# Designing a minibinder against a Calditrichota glyoxalase family protein

Our target is a glyoxalase/bleomycin resistance/extradiol dioxygenase family protein from Calditrichota.

Target sequence: MMVLIDEVLETCLYVNDIDVAEEFYSRLLNAAAYSRQGERHVFFRVGKTMLLLFNPDETGKPGSVPAHGARGPGHVAFTVSHARIDFWHARLRELDIEIEQEHDWPSGGKSIYFRDPFNNSLELATKDTWP

Starting binder: RRLTPRERRRAIRREYRLLDQAFRAGNVSGIVFIIQAFLARILPDREARRVARAAKREIRRLRAAGLRPSDPGFRRAIRRILDRAIARADRQQ

A model of the two together, with the target as the first chain:
Amino acid sequence: MMVLIDEVLETCLYVNDIDVAEEFYSRLLNAAAYSRQGERHVFFRVGKTMLLLFNPDETGKPGSVPAHGARGPGHVAFTVSHARIDFWHARLRELDIEIEQEHDWPSGGKSIYFRDPFNNSLELATKDTWP
Amino acid sequence: RRLTPRERRRAIRREYRLLDQAFRAGNVSGIVFIIQAFLARILPDREARRVARAAKREIRRLRAAGLRPSDPGFRRAIRRILDRAIARADRQQ
């Protein structure tokens, strides 16, 4: 019997300051927040997927949905086209973001790694990273 | 929007805790970004930009001297700049 899950609906990162997170991700994504709840969270739409930024000091408290939270650096990759790799190199520099690593995958995919202010590992990657 | 004095003190404590984490992690880009975002919330725009530029210059100088963000001297130098700016702003109110 086959079990079908369509796709990953959302992903999240944990952050310690929602004001700082909103400012950083608004600039990185060139988009306004989709929604925000005080010091608990700020959400962004990225294509068809949602990026959820949570403060674990708030999400660990009892509420209308089950509590959650994690500590330490998380990881998210964002898709960019090959044609825009050079653009993103320049854009990250414009944003005063140091590139931590660049990687060429055996598939022909390319990745650019950097950090958000909370030390989460962020990545810009081409789709052919996963053939 | 202007913070109440209580909100301001709480914001300052929160941001210094966030900065300490970035210092320990060696996250230079994070340190710079946190400082800019923080100063914009608590200082007038022109002063916030001036202090942010001074902090960035000091970060460059410390790195050129071989210090890492996790070194206590690095953190102290940057904290001194921020402390002086906050104290100056508090005196003007």

Every structure and binding outcome here is a prediction from a modeled interface, not a measurement.

## 1. G30->W

We begin with G30->W, and predicted affinity decreases sharply. This glycine, in the binder's second helix, only grazes target P117. With tryptophan, the model finds no reliable pose, which suggests there is no room for a large ring.

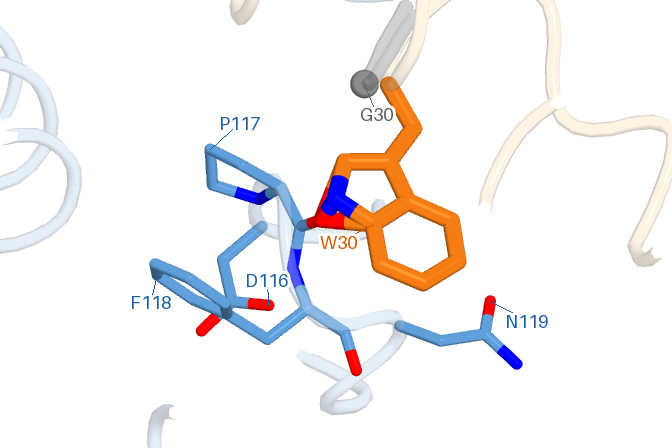
G30->W beside target D116, P117, F118 and N119, with the old side chain gray, the new one orange and target residues blue. In every panel, a dashed line is a polar contact in that particular model; the discussion ignores those that don't recur across predictions.

## 2. E15->D

E15->D is predicted to be harmless, but no help. Either acid, on the binder's first helix, sits near the negative charge of target D17, so shortening it presumably leaves the repulsion in place. We keep the starting design as our incumbent.

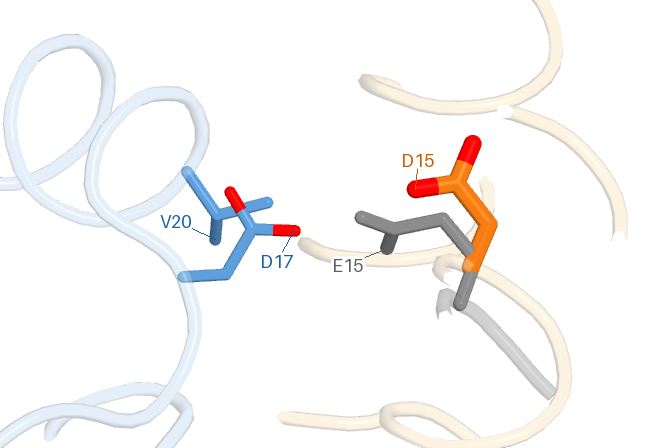
E15->D with target D17 and V20.

## 3. Q21->M + F33->V

Q21->M + F33->V is strongly disfavored by the calculation. On the first helix, methionine packs against target N16, which glutamine only brushed. On the second, phenylalanine lay across target V20, E23, F24, R27 and P117, whereas valine reaches just F24 and P117. That lost coverage looks costly, though this candidate cannot separate the substitutions.

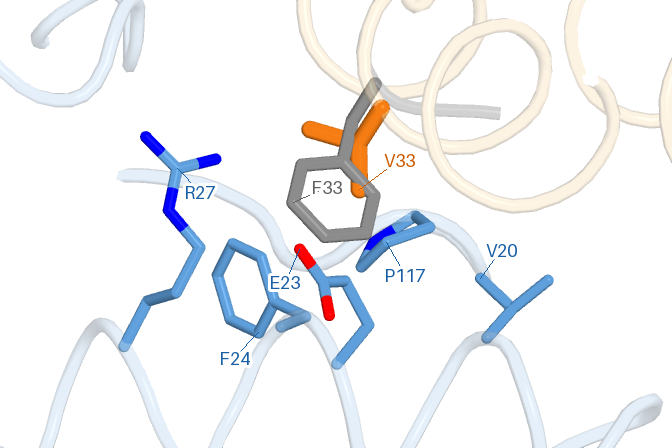
F33->V with target V20, E23, F24, R27 and P117.

## 4. F33->V

F33->V alone is also predicted to bind far worse, so it suffices for a large loss. Contact again shrinks to target F24 and P117, and binder S29 loses its hydrogen bond to the target's E98 backbone. Valine is hydrophobic, but apparently too short to cover this patch.

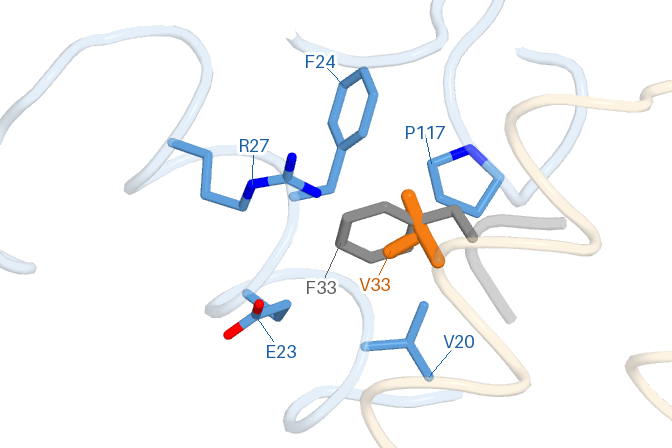
F33->V on its own, near target V20, E23, F24, R27 and P117.

## 5. N27->S + V28->Y

With N27->S + V28->Y, binding becomes much less likely, by the model. Binder N27, in the loop before the second helix, hydrogen-bonds to the target's D116 backbone and to N119, while V28 skims target E98. The candidate has no trustworthy pose; serine's shorter reach or tyrosine's bulk could be responsible.

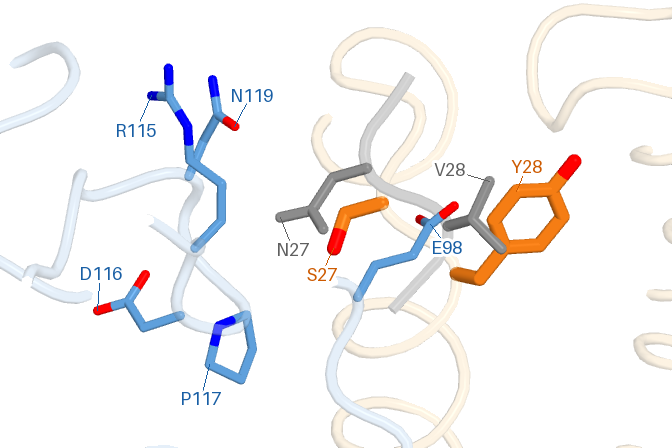
N27->S + V28->Y near target E98, D116 and N119.

## 6. R14->Y + A25->E

Predicted affinity decreases steeply for R14->Y + A25->E, both in the first helix. Tyrosine replaces glancing contacts with a hydrogen bond to the target's N16 backbone and packing against D17. Glutamate lies against target N119, as alanine did. These contacts don't explain the loss, though trading a positive charge away and adding a negative one may suit this acidic surface poorly.

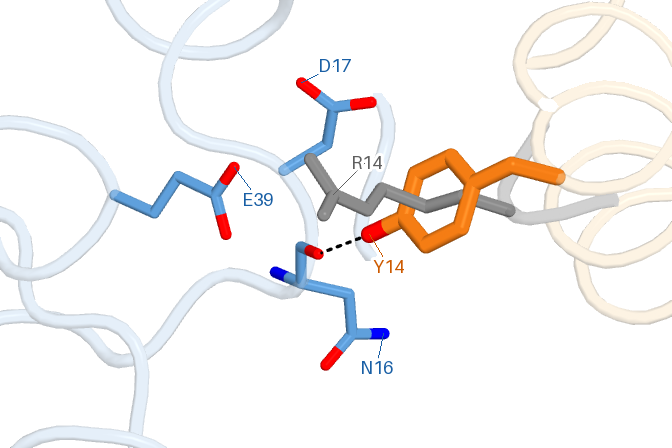
R14->Y with target N16, D17 and E39.

## 7. N27->H + F33->E

N27->H + F33->E is predicted to be very harmful. No dependable pose emerges. Histidine changes the geometry of the binder's hydrogen-bonding loop residue, and glutamate offers a charge to the patch that held an aromatic ring. Either could be enough.

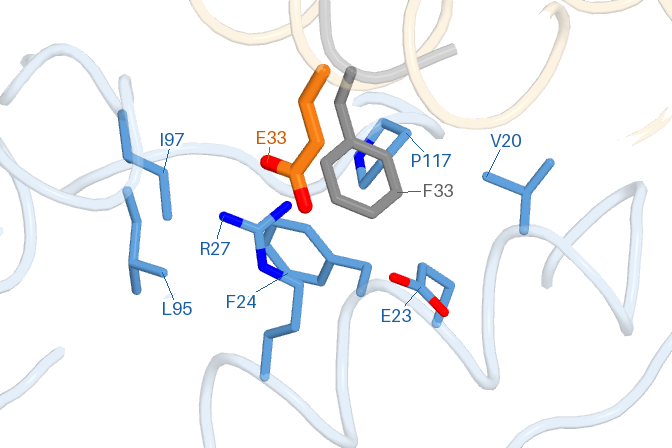
F33->E, laid onto the earlier design's pose, near target V20, E23, F24 and P117.

## 8. N27->T

The calculation strongly disfavors N27->T. This single substitution leaves the binder without a convincing pose. Threonine is polar too, but shorter and branched, so I infer that the bonds to target D116 and N119 depend on the reach and shape of asparagine's amide.

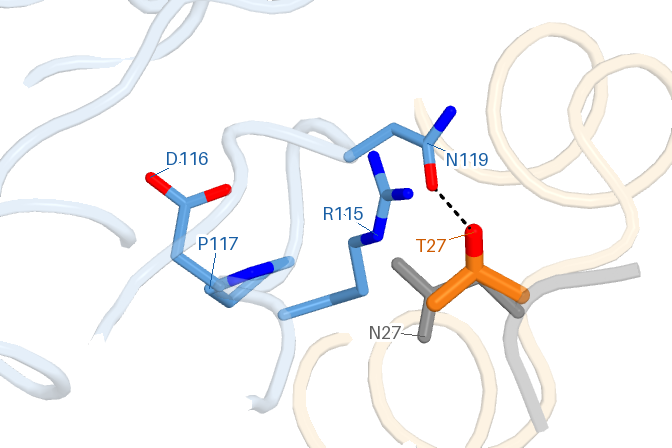
N27->T with target R115, D116, P117 and N119.

## 9. E15->N + N27->Y

E15->N + N27->Y is predicted to bind much worse. Asparagine removes the negative charge that faced target D17, but the model cannot place this candidate reliably. I suspect the tyrosine, since every replacement of binder N27 so far has come with the same problem.

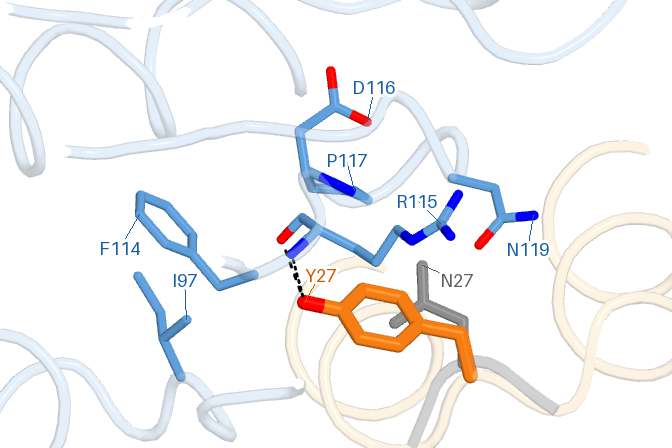
N27->Y near target R115, D116, P117 and N119.

## 10. E15->R + Q36->R

For E15->R + Q36->R, predicted affinity increases. Binder R15 turns a like-charge encounter with target D17 into a salt bridge, and packs against V20. On the second helix, R36 bridges to target D96, which glutamine hardly reached, though it also approaches the target's positive R27. Better charge matching is the likely reason, but we cannot divide the credit. Both arginines enter the incumbent.

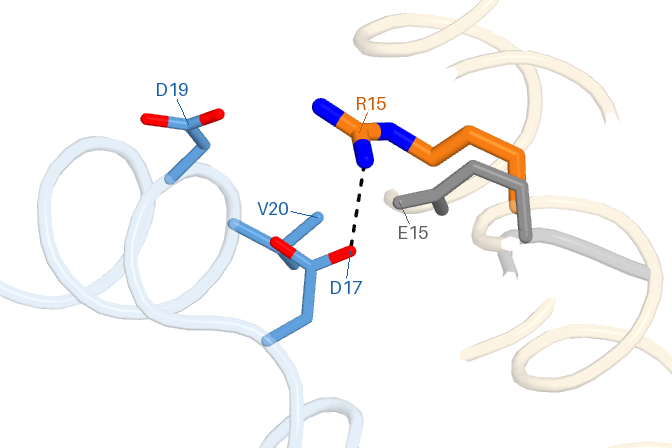
E15->R with target D17, D19 and V20.

## 11. A11->L

A11->L is predicted to be helpful. Neither residue, on the binder's first helix, makes lasting contact with the target, so contacts offer no direct explanation. Leucine might steady the binder's own fold. We carry it forward.

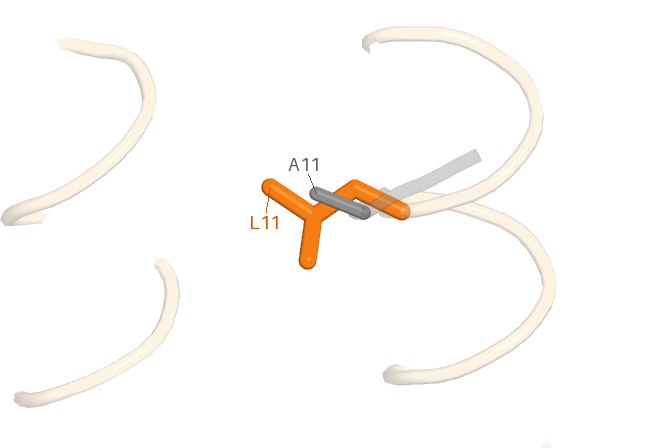
A11->L, with no target residue close enough to draw.

## 12. A37->V + R88->Q

A37->V + R88->Q leaves predicted affinity about the same. Valine, on the second helix, packs against target E23, where alanine made only slight contact. Position 88, on the fourth helix, has no steady target partner either way. The extra packing brings no evident gain, and the incumbent stands.

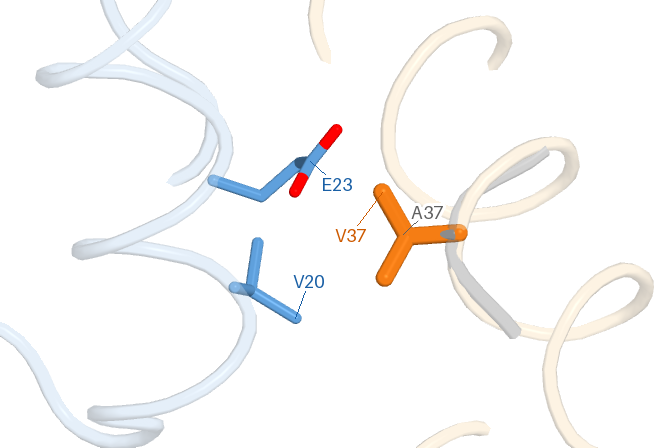
A37->V with target V20 and E23.

## 13. L18->E + I34->R

By the model, L18->E + I34->R is far less likely to bind. Binder L18 rested against target D17, V20 and F118; glutamate loses that packing and puts a like charge beside D17. Arginine at 34 trades isoleucine's packing on target P117 for a hydrogen bond to its backbone and contact with V20. This largely nonpolar area probably accommodates charges poorly.

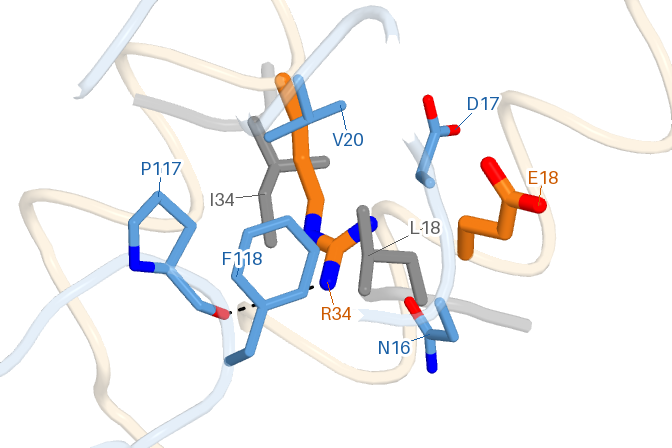
L18->E + I34->R near target D17, V20, P117 and F118.

## 14. S29->K + F33->Y

S29->K + F33->Y brings a large decrease in predicted affinity, and no credible pose. Lysine replaces the small second-helix serine that bonds to the target's E98 backbone, while tyrosine adds a hydroxyl to the ring against target F24 and P117. Either may crowd the interface.

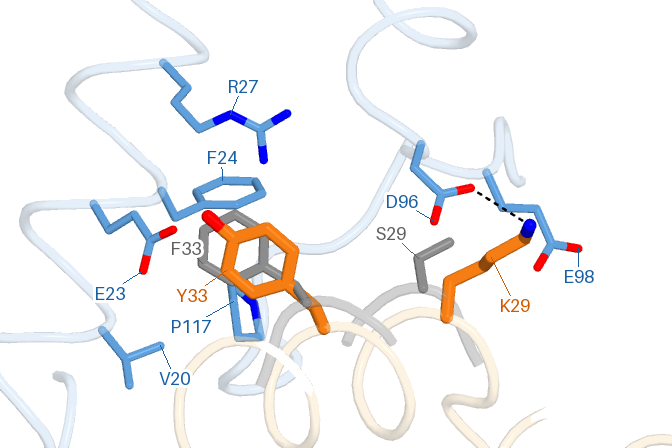
S29->K + F33->Y near target E23, F24, E98 and P117.

## 15. F33->A

F33->A is predicted to bind worse. Alanine keeps target P117 but gives up V20, E23 and F24, again pointing to lost coverage. The penalty is milder than valine's, perhaps because this binder carries R36, which gains a salt bridge to target E23. The backgrounds differ, so we cannot rank the two residues.

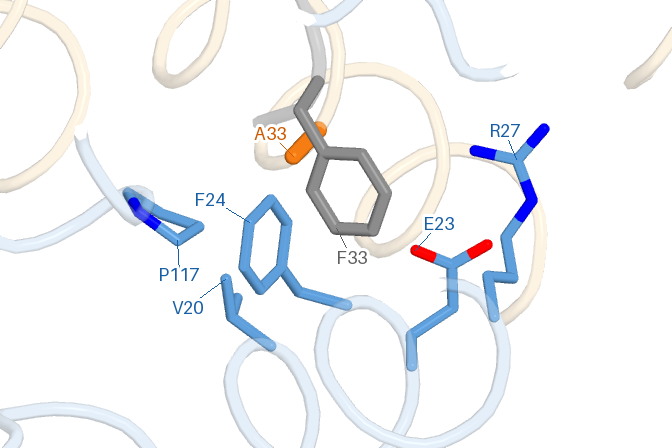
F33->A with target V20, E23, F24, R27 and P117.

## 16. R88->Q

The calculation is indifferent to R88->Q alone. Neither side chain engages the target steadily, so this positive charge seems dispensable. The incumbent keeps its arginine.

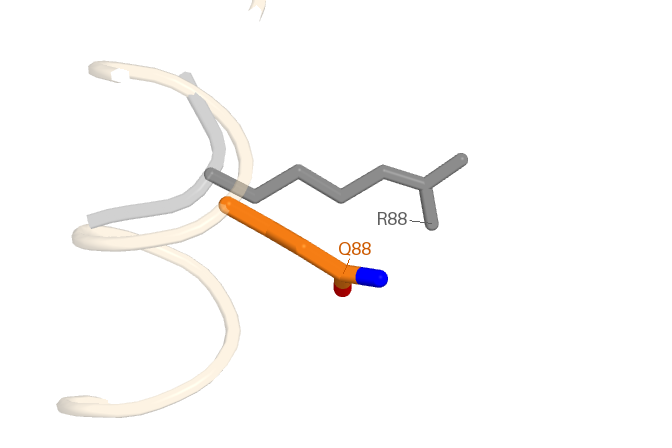
R88->Q, with no target residue near enough to show.

## 17. S29->M + F33->W

S29->M + F33->W is predicted to be severely harmful. Methionine exchanges serine's hydrogen bond for packing against target F24, I97, R115, D116 and P117. Tryptophan leaves target V20, reaches R27 and L95, and bonds to the L95 backbone. Meanwhile, binder A25 and I34 lose their packing on target N119 and P117. The added bulk seems to displace the original fit, despite all those new contacts.

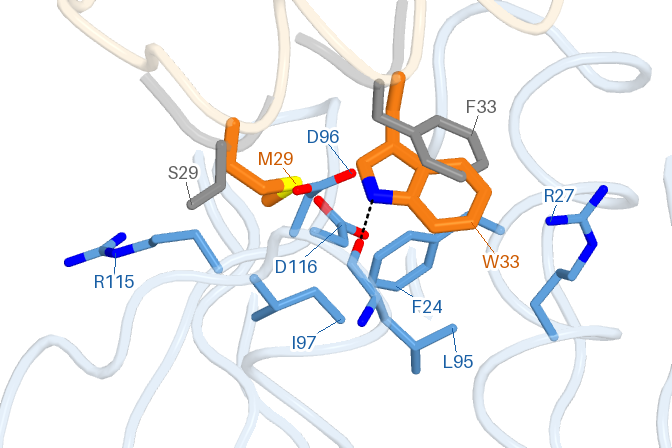
S29->M + F33->W near target F24, R27, L95 and I97.

## 18. A22->L + S29->D

The model strongly disfavors A22->L + S29->D and cannot settle on a pose. Leucine enlarges a first-helix residue that just brushed target P117, and aspartate brings negative charge toward target D96 and E98. Crowding and repulsion are both plausible.

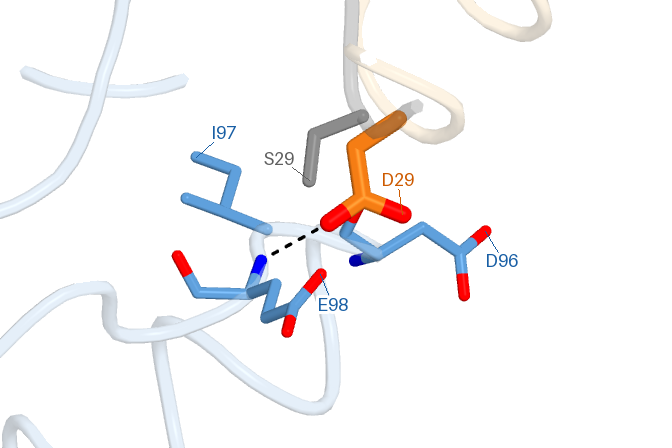
S29->D with target D96, I97 and E98.

## 19. A37->V + A52->F

A37->V + A52->F is predicted to bind better. Valine again packs against target E23, and binder F33 regains contact with target R27. Phenylalanine 52, on the third helix, lightly touches target D96, where alanine had no steady contact. Valine brought no gain in candidate 12, which points to the phenylalanine or the combination, but F52 is never tested alone. We keep both.

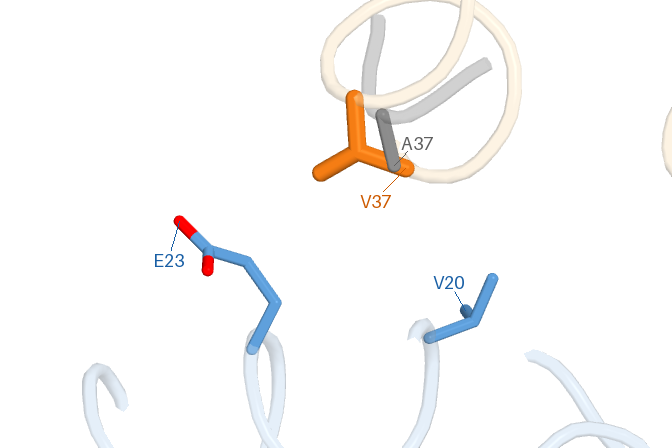
A37->V beside target V20 and E23.

## What this target wants

The best design carries A11->L + E15->R + Q36->R + A37->V + A52->F, and is predicted to bind far better than the start, with a confidently modeled interface.

Final binder: RRLTPRERRRLIRRRYRLLDQAFRAGNVSGIVFIIRVFLARILPDREARRVFRAAKREIRRLRAAGLRPSDPGFRRAIRRILDRAIARADRQQ

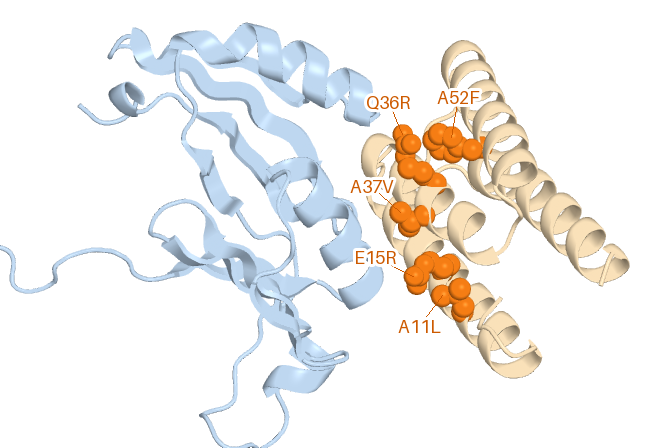
The final complex, with the target pale blue, the binder pale orange and side chains that differ from the start as orange spheres.

The predictions favor a hydrophobic center. Keep binder F33 across target V20, E23, F24, R27 and P117, flanked by L18 against V20 and F118, and I34 against P117. Smaller residues at 33 are disfavored; tyrosine and tryptophan fare poorly too, though only tested in pairs.

Beside that center, the model prefers a close polar fit: binder N27 bonding to the target's D116 backbone, S29 to its E98 backbone, and little bulk at G30.

Around the edge, it favors positive side chains facing target acids: binder R14 and R15 at D17, R36 and K56 at D96, and R63 at E98. Retain L11 and the V37 and F52 pair, although their predicted benefit is less well explained. Avoid acids facing the target's acids, charges in the hydrophobic center, and bulk that gains contacts at the expense of the existing fit.